The target is a DUF6150 family protein from Thermomonas sp.

Target sequence: MKLWLPLLVLGLFASGSAQAVRVFVVRYASEADVKVYRVQYPSEANLRIHWVDYRSEADGDALWWRAEHASDAELKVYYVDYPSEADLKVYEAGYRSEAGWNGPPKGLQMLGR

Starting binder sequence: DEERELEKIESFIRVRQMYITYRAMKEELRKNGGSDKEARIALLIRRKMLERAVEEYLELLAQ

All structures and effects on binding described here were computed, not measured, and may be mistaken.

The first candidate carried Leu43Val in the binder's second helix, and the calculation showed no real preference. Leu43 had no steady contact with the target, and the shorter valine only grazed target Leu108. With so little of either side chain engaged, there was probably little to gain or lose. The starting design remained the running best.

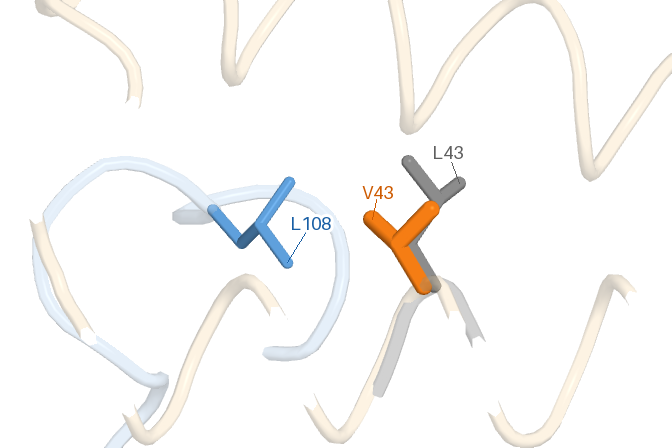
Leu43Val beside target Leu108, with the old side chain in gray, the new one in orange and target residues in blue. Dashes in these pictures mark polar contacts in a single prediction; some don't hold up in repeat predictions, and the text doesn't count them.

Met49Tyr, further along the second helix, was strongly disfavored by the calculation. Methionine had rested against target Val21 and Glu74. Tyrosine lay instead against target Gln19, Ala20 and Gly60, and hydrogen-bonded to the backbone of Gln19, Val21 and Gly60. Elsewhere some contacts formed, but binder Ile45 lost target Val21 and binder Lys48 lost its salt bridge to target Asp33. The new hydrogen bonds apparently could not make up for replacing a flexible, nonpolar chain with a rigid ring.

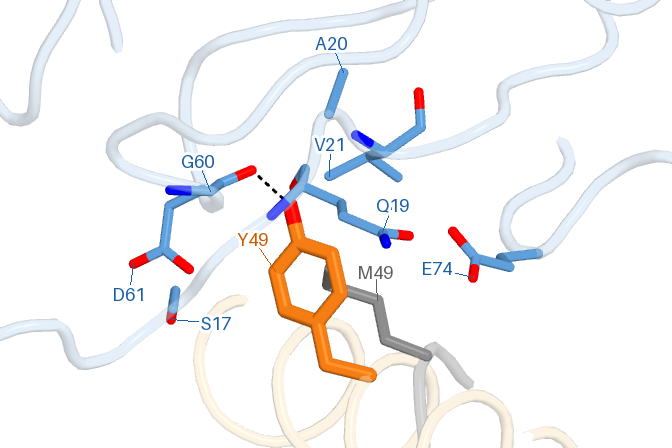
Met49Tyr with target residues including Gln19, Val21, Gly60 and Glu74.

Arg14Lys, in the binder's first helix, left the prediction essentially unchanged. Both side chains only brushed target Gln19. The edit preserved a positive charge at the fringe of the interface, where the shape of the charged group seemed to matter little.

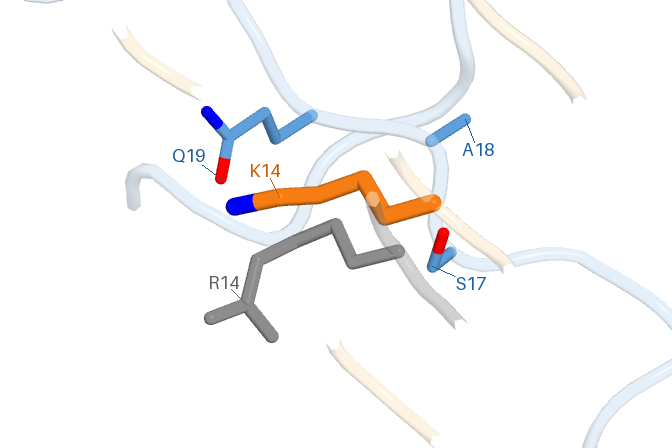
Arg14Lys near target Ser17, Ala18 and Gln19.

The calculation rated Ile41Val, in the second helix, about level with the running best. Valine kept the contacts that isoleucine had made with target Val34, Asp87 and Leu88. Both residues are hydrophobic and branch at the beta carbon, so the extra methyl group of isoleucine appeared dispensable. The edit was not carried forward.

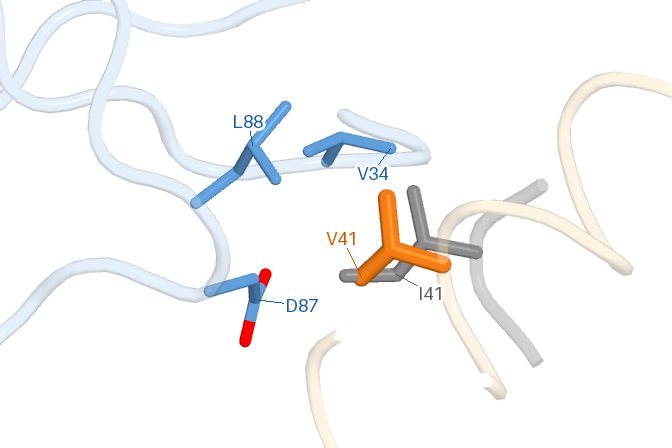
Ile41Val with target Val34, Asp87 and Leu88.

Ala24Pro, in the first helix, was neither favored nor disfavored. Proline sat against target Met110 just as alanine had. It lacks a backbone NH and often bends or weakens a helix, but no such cost showed in this prediction.

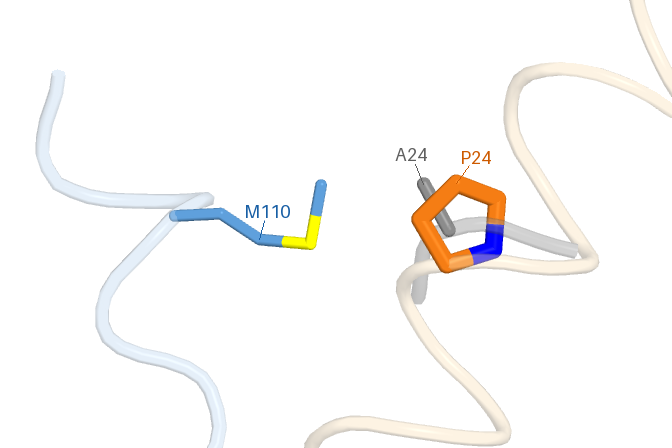
Ala24Pro beside target Met110.

The next candidate, Ile45Tyr in the middle of the second helix, was heavily disfavored. Isoleucine had fitted against target Val21, Asp61 and Leu75. Tyrosine gave up Val21, reached target Leu47, Leu88 and Trp101, and hydrogen-bonded to target Trp64 and the backbone of Asp61. The binder's pose shifted, separating its Ala24 and Met25 from target Met110 and its Glu28 from target Gly107. The ring was probably too large to be accommodated without displacing the binder.

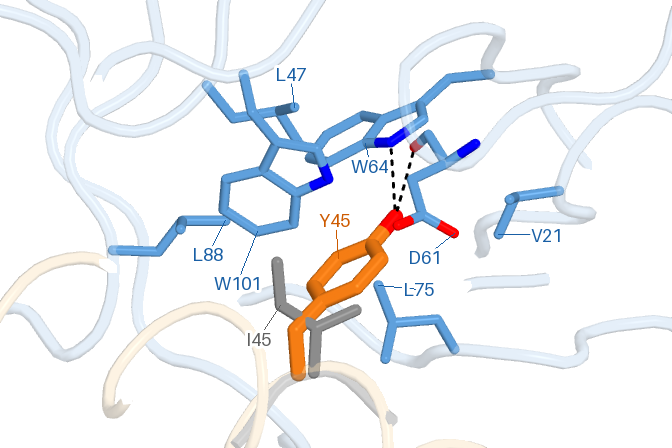
Ile45Tyr, with the old binder laid onto the new pose, among target residues including Val21, Asp61, Trp64, Leu75 and Trp101.

Met49Glu, in the second helix, was also strongly disfavored by the calculation. Where methionine had lain against target Val21 and Glu74, this candidate yielded no reliable binding arrangement, so its contacts could not be read. A carboxylate would plausibly be ill suited between a nonpolar valine and another acid. Together with the tyrosine result, this suggested that the site preferred a slender, uncharged side chain.

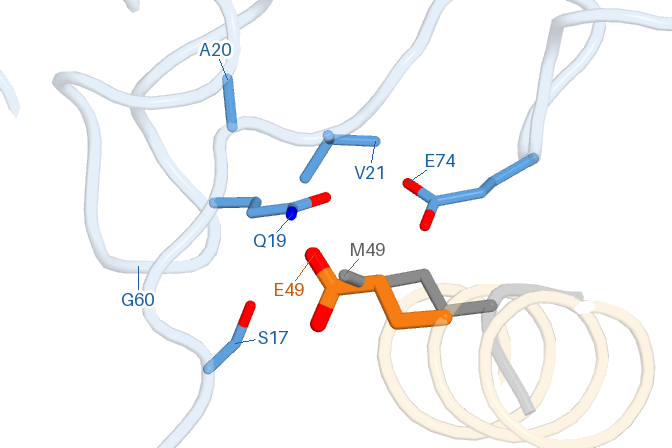
Met49Glu with target residues including Val21, Gly60 and Glu74.

With Arg16Gln in the first helix, the calculation registered no appreciable change. Neither residue held a lasting contact with the target, which likely explains why the positive charge could be removed without consequence.

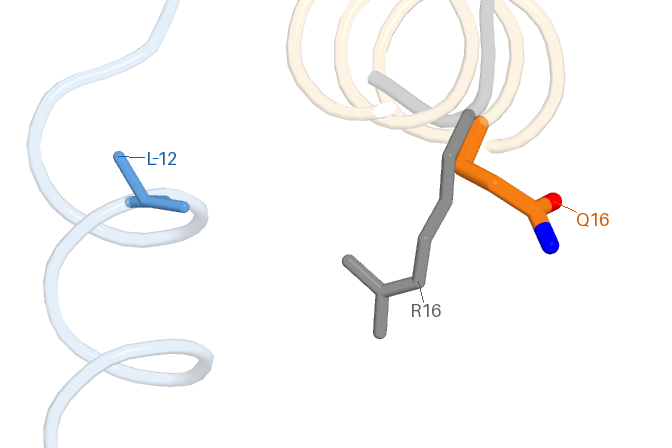
Arg16Gln near target Leu12.

The calculation disfavored Arg52Glu, toward the far end of the second helix. Arginine had touched target Arg22 and Glu74 and hydrogen-bonded to the backbone of target Ser71, although its charge lay close to the like charge of Arg22. Glutamate removed that repulsion but retained only the contact with Glu74, which binder Lys48 no longer touched. Losing the hydrogen bond and setting one acid beside another probably outweighed any relief.

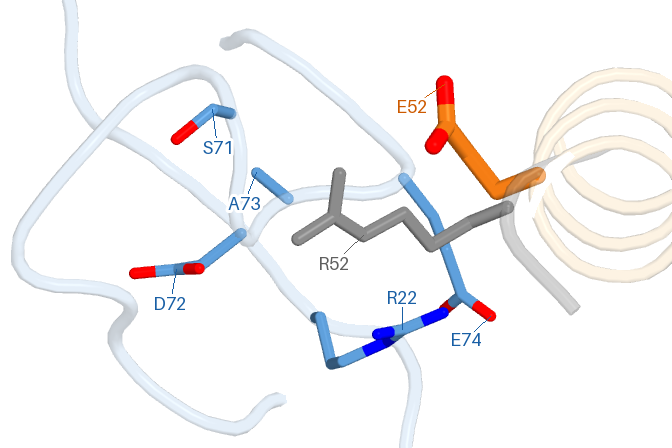
Arg52Glu with target residues including Arg22, Ser71 and Glu74.

Ile41Leu, in the second helix, was disfavored as well. Leucine still met target Asp87 and Leu88 but lost target Val34, which both isoleucine and valine had reached. Leucine is the same size as isoleucine and branches one carbon further from the backbone, so shape seemed to matter here as well as hydrophobicity.

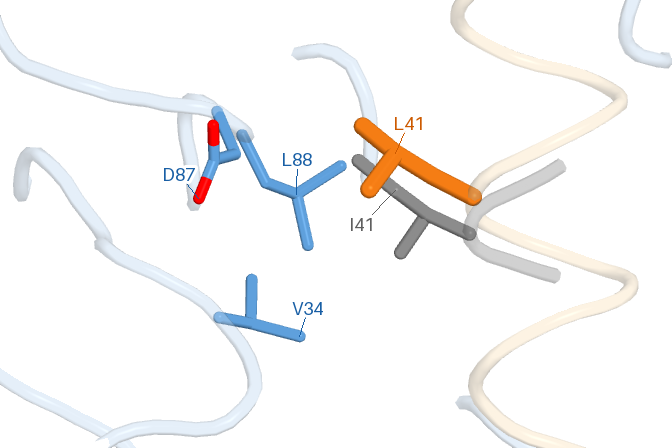
Ile41Leu with target Val34, Asp87 and Leu88.

Glu38Asn, near the start of the second helix, was favored by the calculation and became the running best. Glutamate had hydrogen-bonded to target Asn46 and lain against target Pro105. The shorter, neutral asparagine settled against target Trp101 and hydrogen-bonded to the backbone of Asn102 in the same loop. An amide can donate hydrogen bonds as well as accept them, which may have suited this stretch of backbone.

The neighbors adjusted too. Binder Ala39 picked up target Pro105, binder Ile41 reached Trp101, and binder Ala24 moved from target Met110 to Leu111, while binder Met25 lost both of those residues. The gain may therefore have come partly from a closer fit along the loop. Subsequent candidates all carried Asn38.

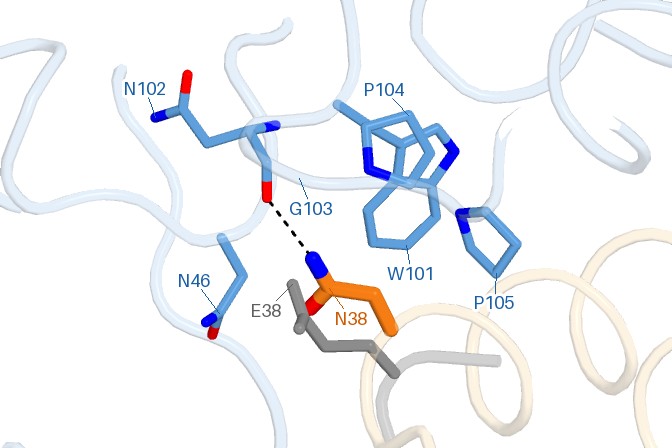
Glu38Asn with target residues including Asn46, Trp101, Asn102 and Pro105.

Ile41Ser, in the second helix, was disfavored relative to the new running best. Isoleucine now bridged target Leu88 and Trp101, whereas serine touched only Trp101. Contacts gained elsewhere, between binder Asp36 and the backbone of target Lys106 and between binder Lys48 and target Leu75, did not compensate. A small polar residue presumably covered this hydrophobic patch poorly, in keeping with a preference for a nonpolar, beta-branched side chain.

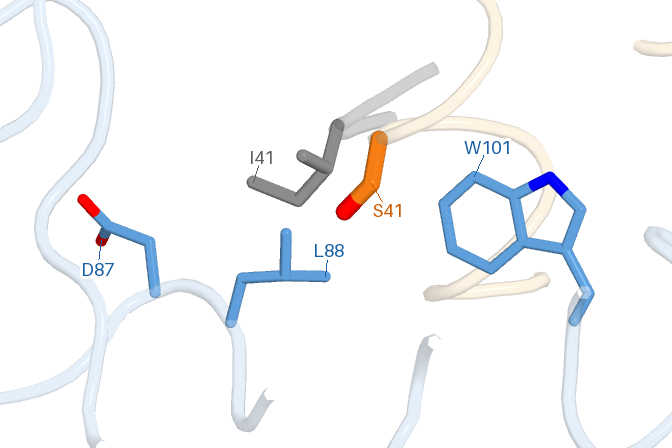
Ile41Ser with target Asp87, Leu88 and Trp101.

The calculation was indifferent to Lys37Ser at the start of the second helix. Lys37 had formed a salt bridge with target Asp87 in the starting design, but it had no steady contact in the running best, and serine made none either. The edit thus seemed to remove little that was still in use. Binder Ala24 slipped away from target Leu111 without evident cost.

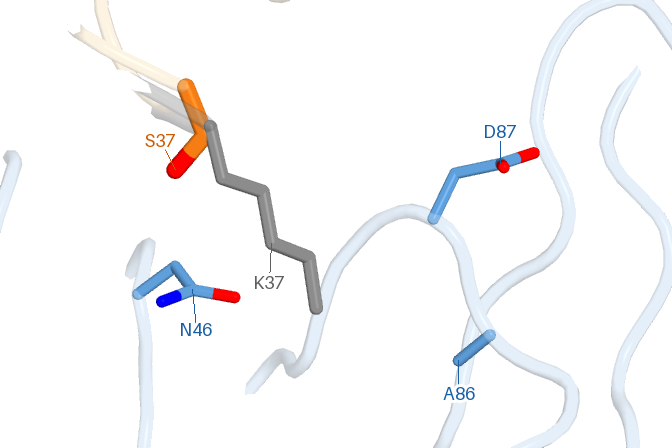
Lys37Ser near target Asn46, Ala86 and Asp87.

Ala42Met, in the second helix, came out disfavored. Alanine had sat against target Trp101, and methionine kept that contact while extending to target Pro104, Leu108 and Gln109. Several neighbors gained contacts too, but binder Ala39 lost target Pro105. The added contacts did not explain the result, though the longer chain may have crowded a spot where the helix lay close to the target's loop.

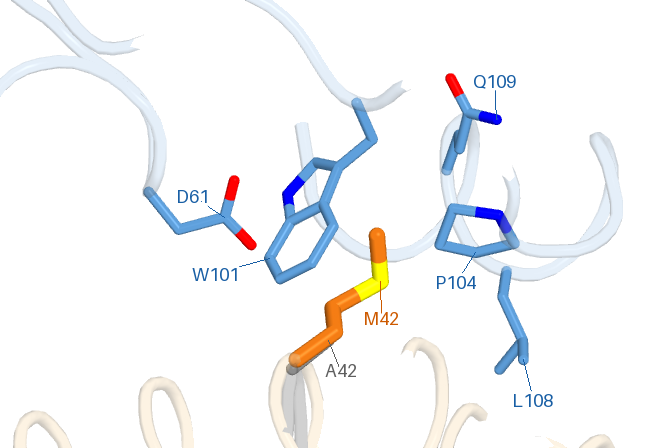
Ala42Met with target residues including Trp101, Pro104, Leu108 and Gln109.

The calculation also disfavored Arg46Tyr, one turn further along that helix. Arginine had formed a salt bridge with target Asp61, while tyrosine found no stable partner. Binder Asp36 and Ala42 gained contacts with target Lys106 and Pro105, respectively, but the lost charge pair was the likely reason for the decline.

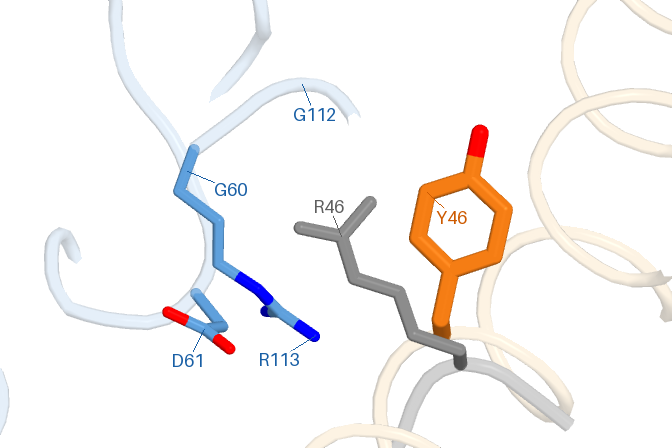
Arg46Tyr with target Gly60, Asp61, Gly112 and Arg113.

Ala24Ser, in the first helix, made no meaningful difference to the calculation. Alanine had touched target Leu111, and serine had no persistent contact. Since proline had also been tolerated here, this small contact probably contributed little.

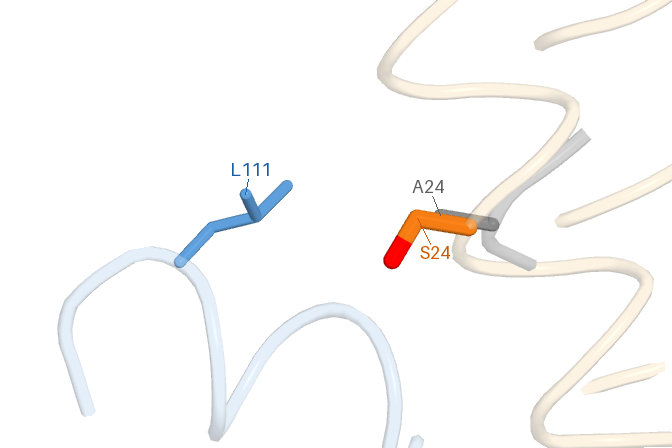
Ala24Ser beside target Leu111.

For Asp36Asn, in the loop between the binder's helices, the prediction was again about even. Aspartate had only skimmed target Pro105, and asparagine made no steady contact. The negative charge appeared unimportant at this edge of the interface, and the running best stayed as it was.

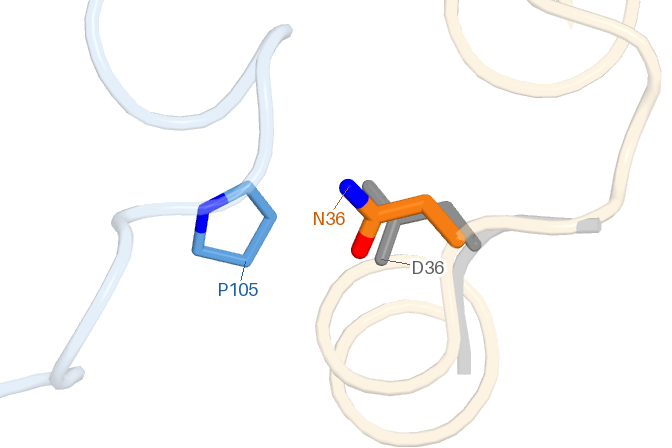
Asp36Asn near target Pro105.

Arg52Lys, in the second helix, was favored by the calculation and became the running best. Lysine preserved both the hydrogen bond to the backbone of target Ser71 and the contact with target Glu74, while the close approach to positively charged target Arg22 disappeared. Binder Lys48 also gained a contact with target Leu75. Unlike glutamate, lysine seemed to ease the repulsion while still supplying a hydrogen-bond donor and a positive charge beside Glu74.

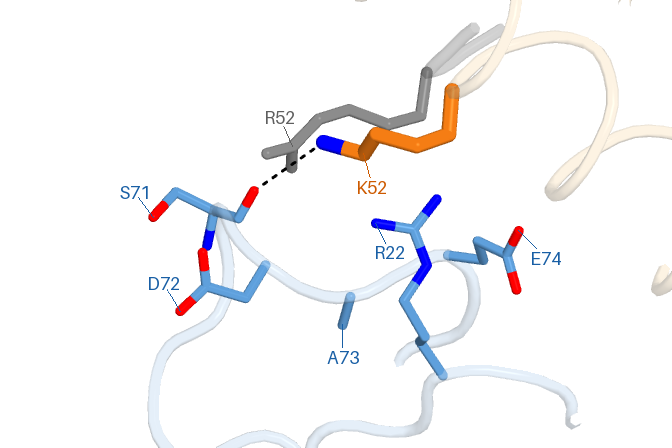
Arg52Lys with target residues including Arg22, Ser71 and Glu74.

The best design overall combined Glu38Asn and Arg52Lys. The calculation favored it over the starting design and modelled its interface with confidence.

Final binder sequence: DEERELEKIESFIRVRQMYITYRAMKEELRKNGGSDKNARIALLIRRKMLEKAVEEYLELLAQ

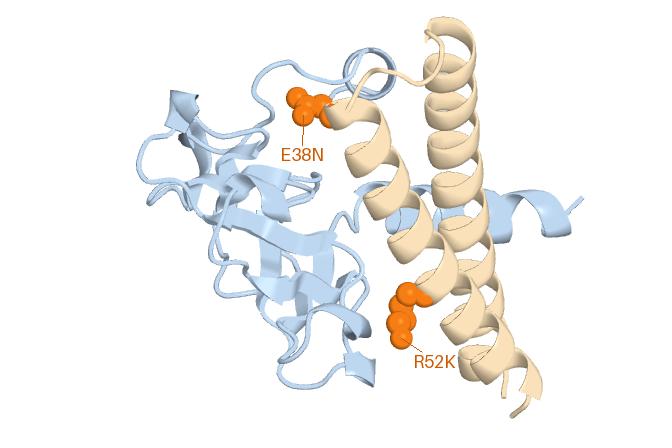
The whole final complex, with the target in pale blue, the binder in pale orange and the side chains that differ from the start as orange spheres.

Taken together, the predictions favored a binder whose second helix carried most of the interface, with closely fitted nonpolar residues at its center. They preferred a beta-branched hydrophobic residue at binder position 41 by target Leu88, a small alanine at 42 against target Trp101, isoleucine at 45 against target Val21 and Leu75, and methionine at 49 between target Val21 and Glu74. Around this core they favored asparagine at 38 for the backbone of the target's Trp101 loop, arginine at 46 for target Asp61, and lysine at 52 for target Ser71 and Glu74. Binder Lys48 and Glu56 formed further modelled salt bridges with target Asp33 and Arg22, and binder Met25 and Glu28 lay against the target's C-terminal helix, though none of these was edited.

Binder positions 14, 16, 24, 36, 37 and 43 tolerated the edits tried. The predictions weighed most heavily against tyrosine at 45 or 49 and glutamate at 49, and also against leucine or serine at 41, methionine at 42, tyrosine at 46 and glutamate at 52. On this surface they favored matching shape and charge over adding bulk to reach more of the target.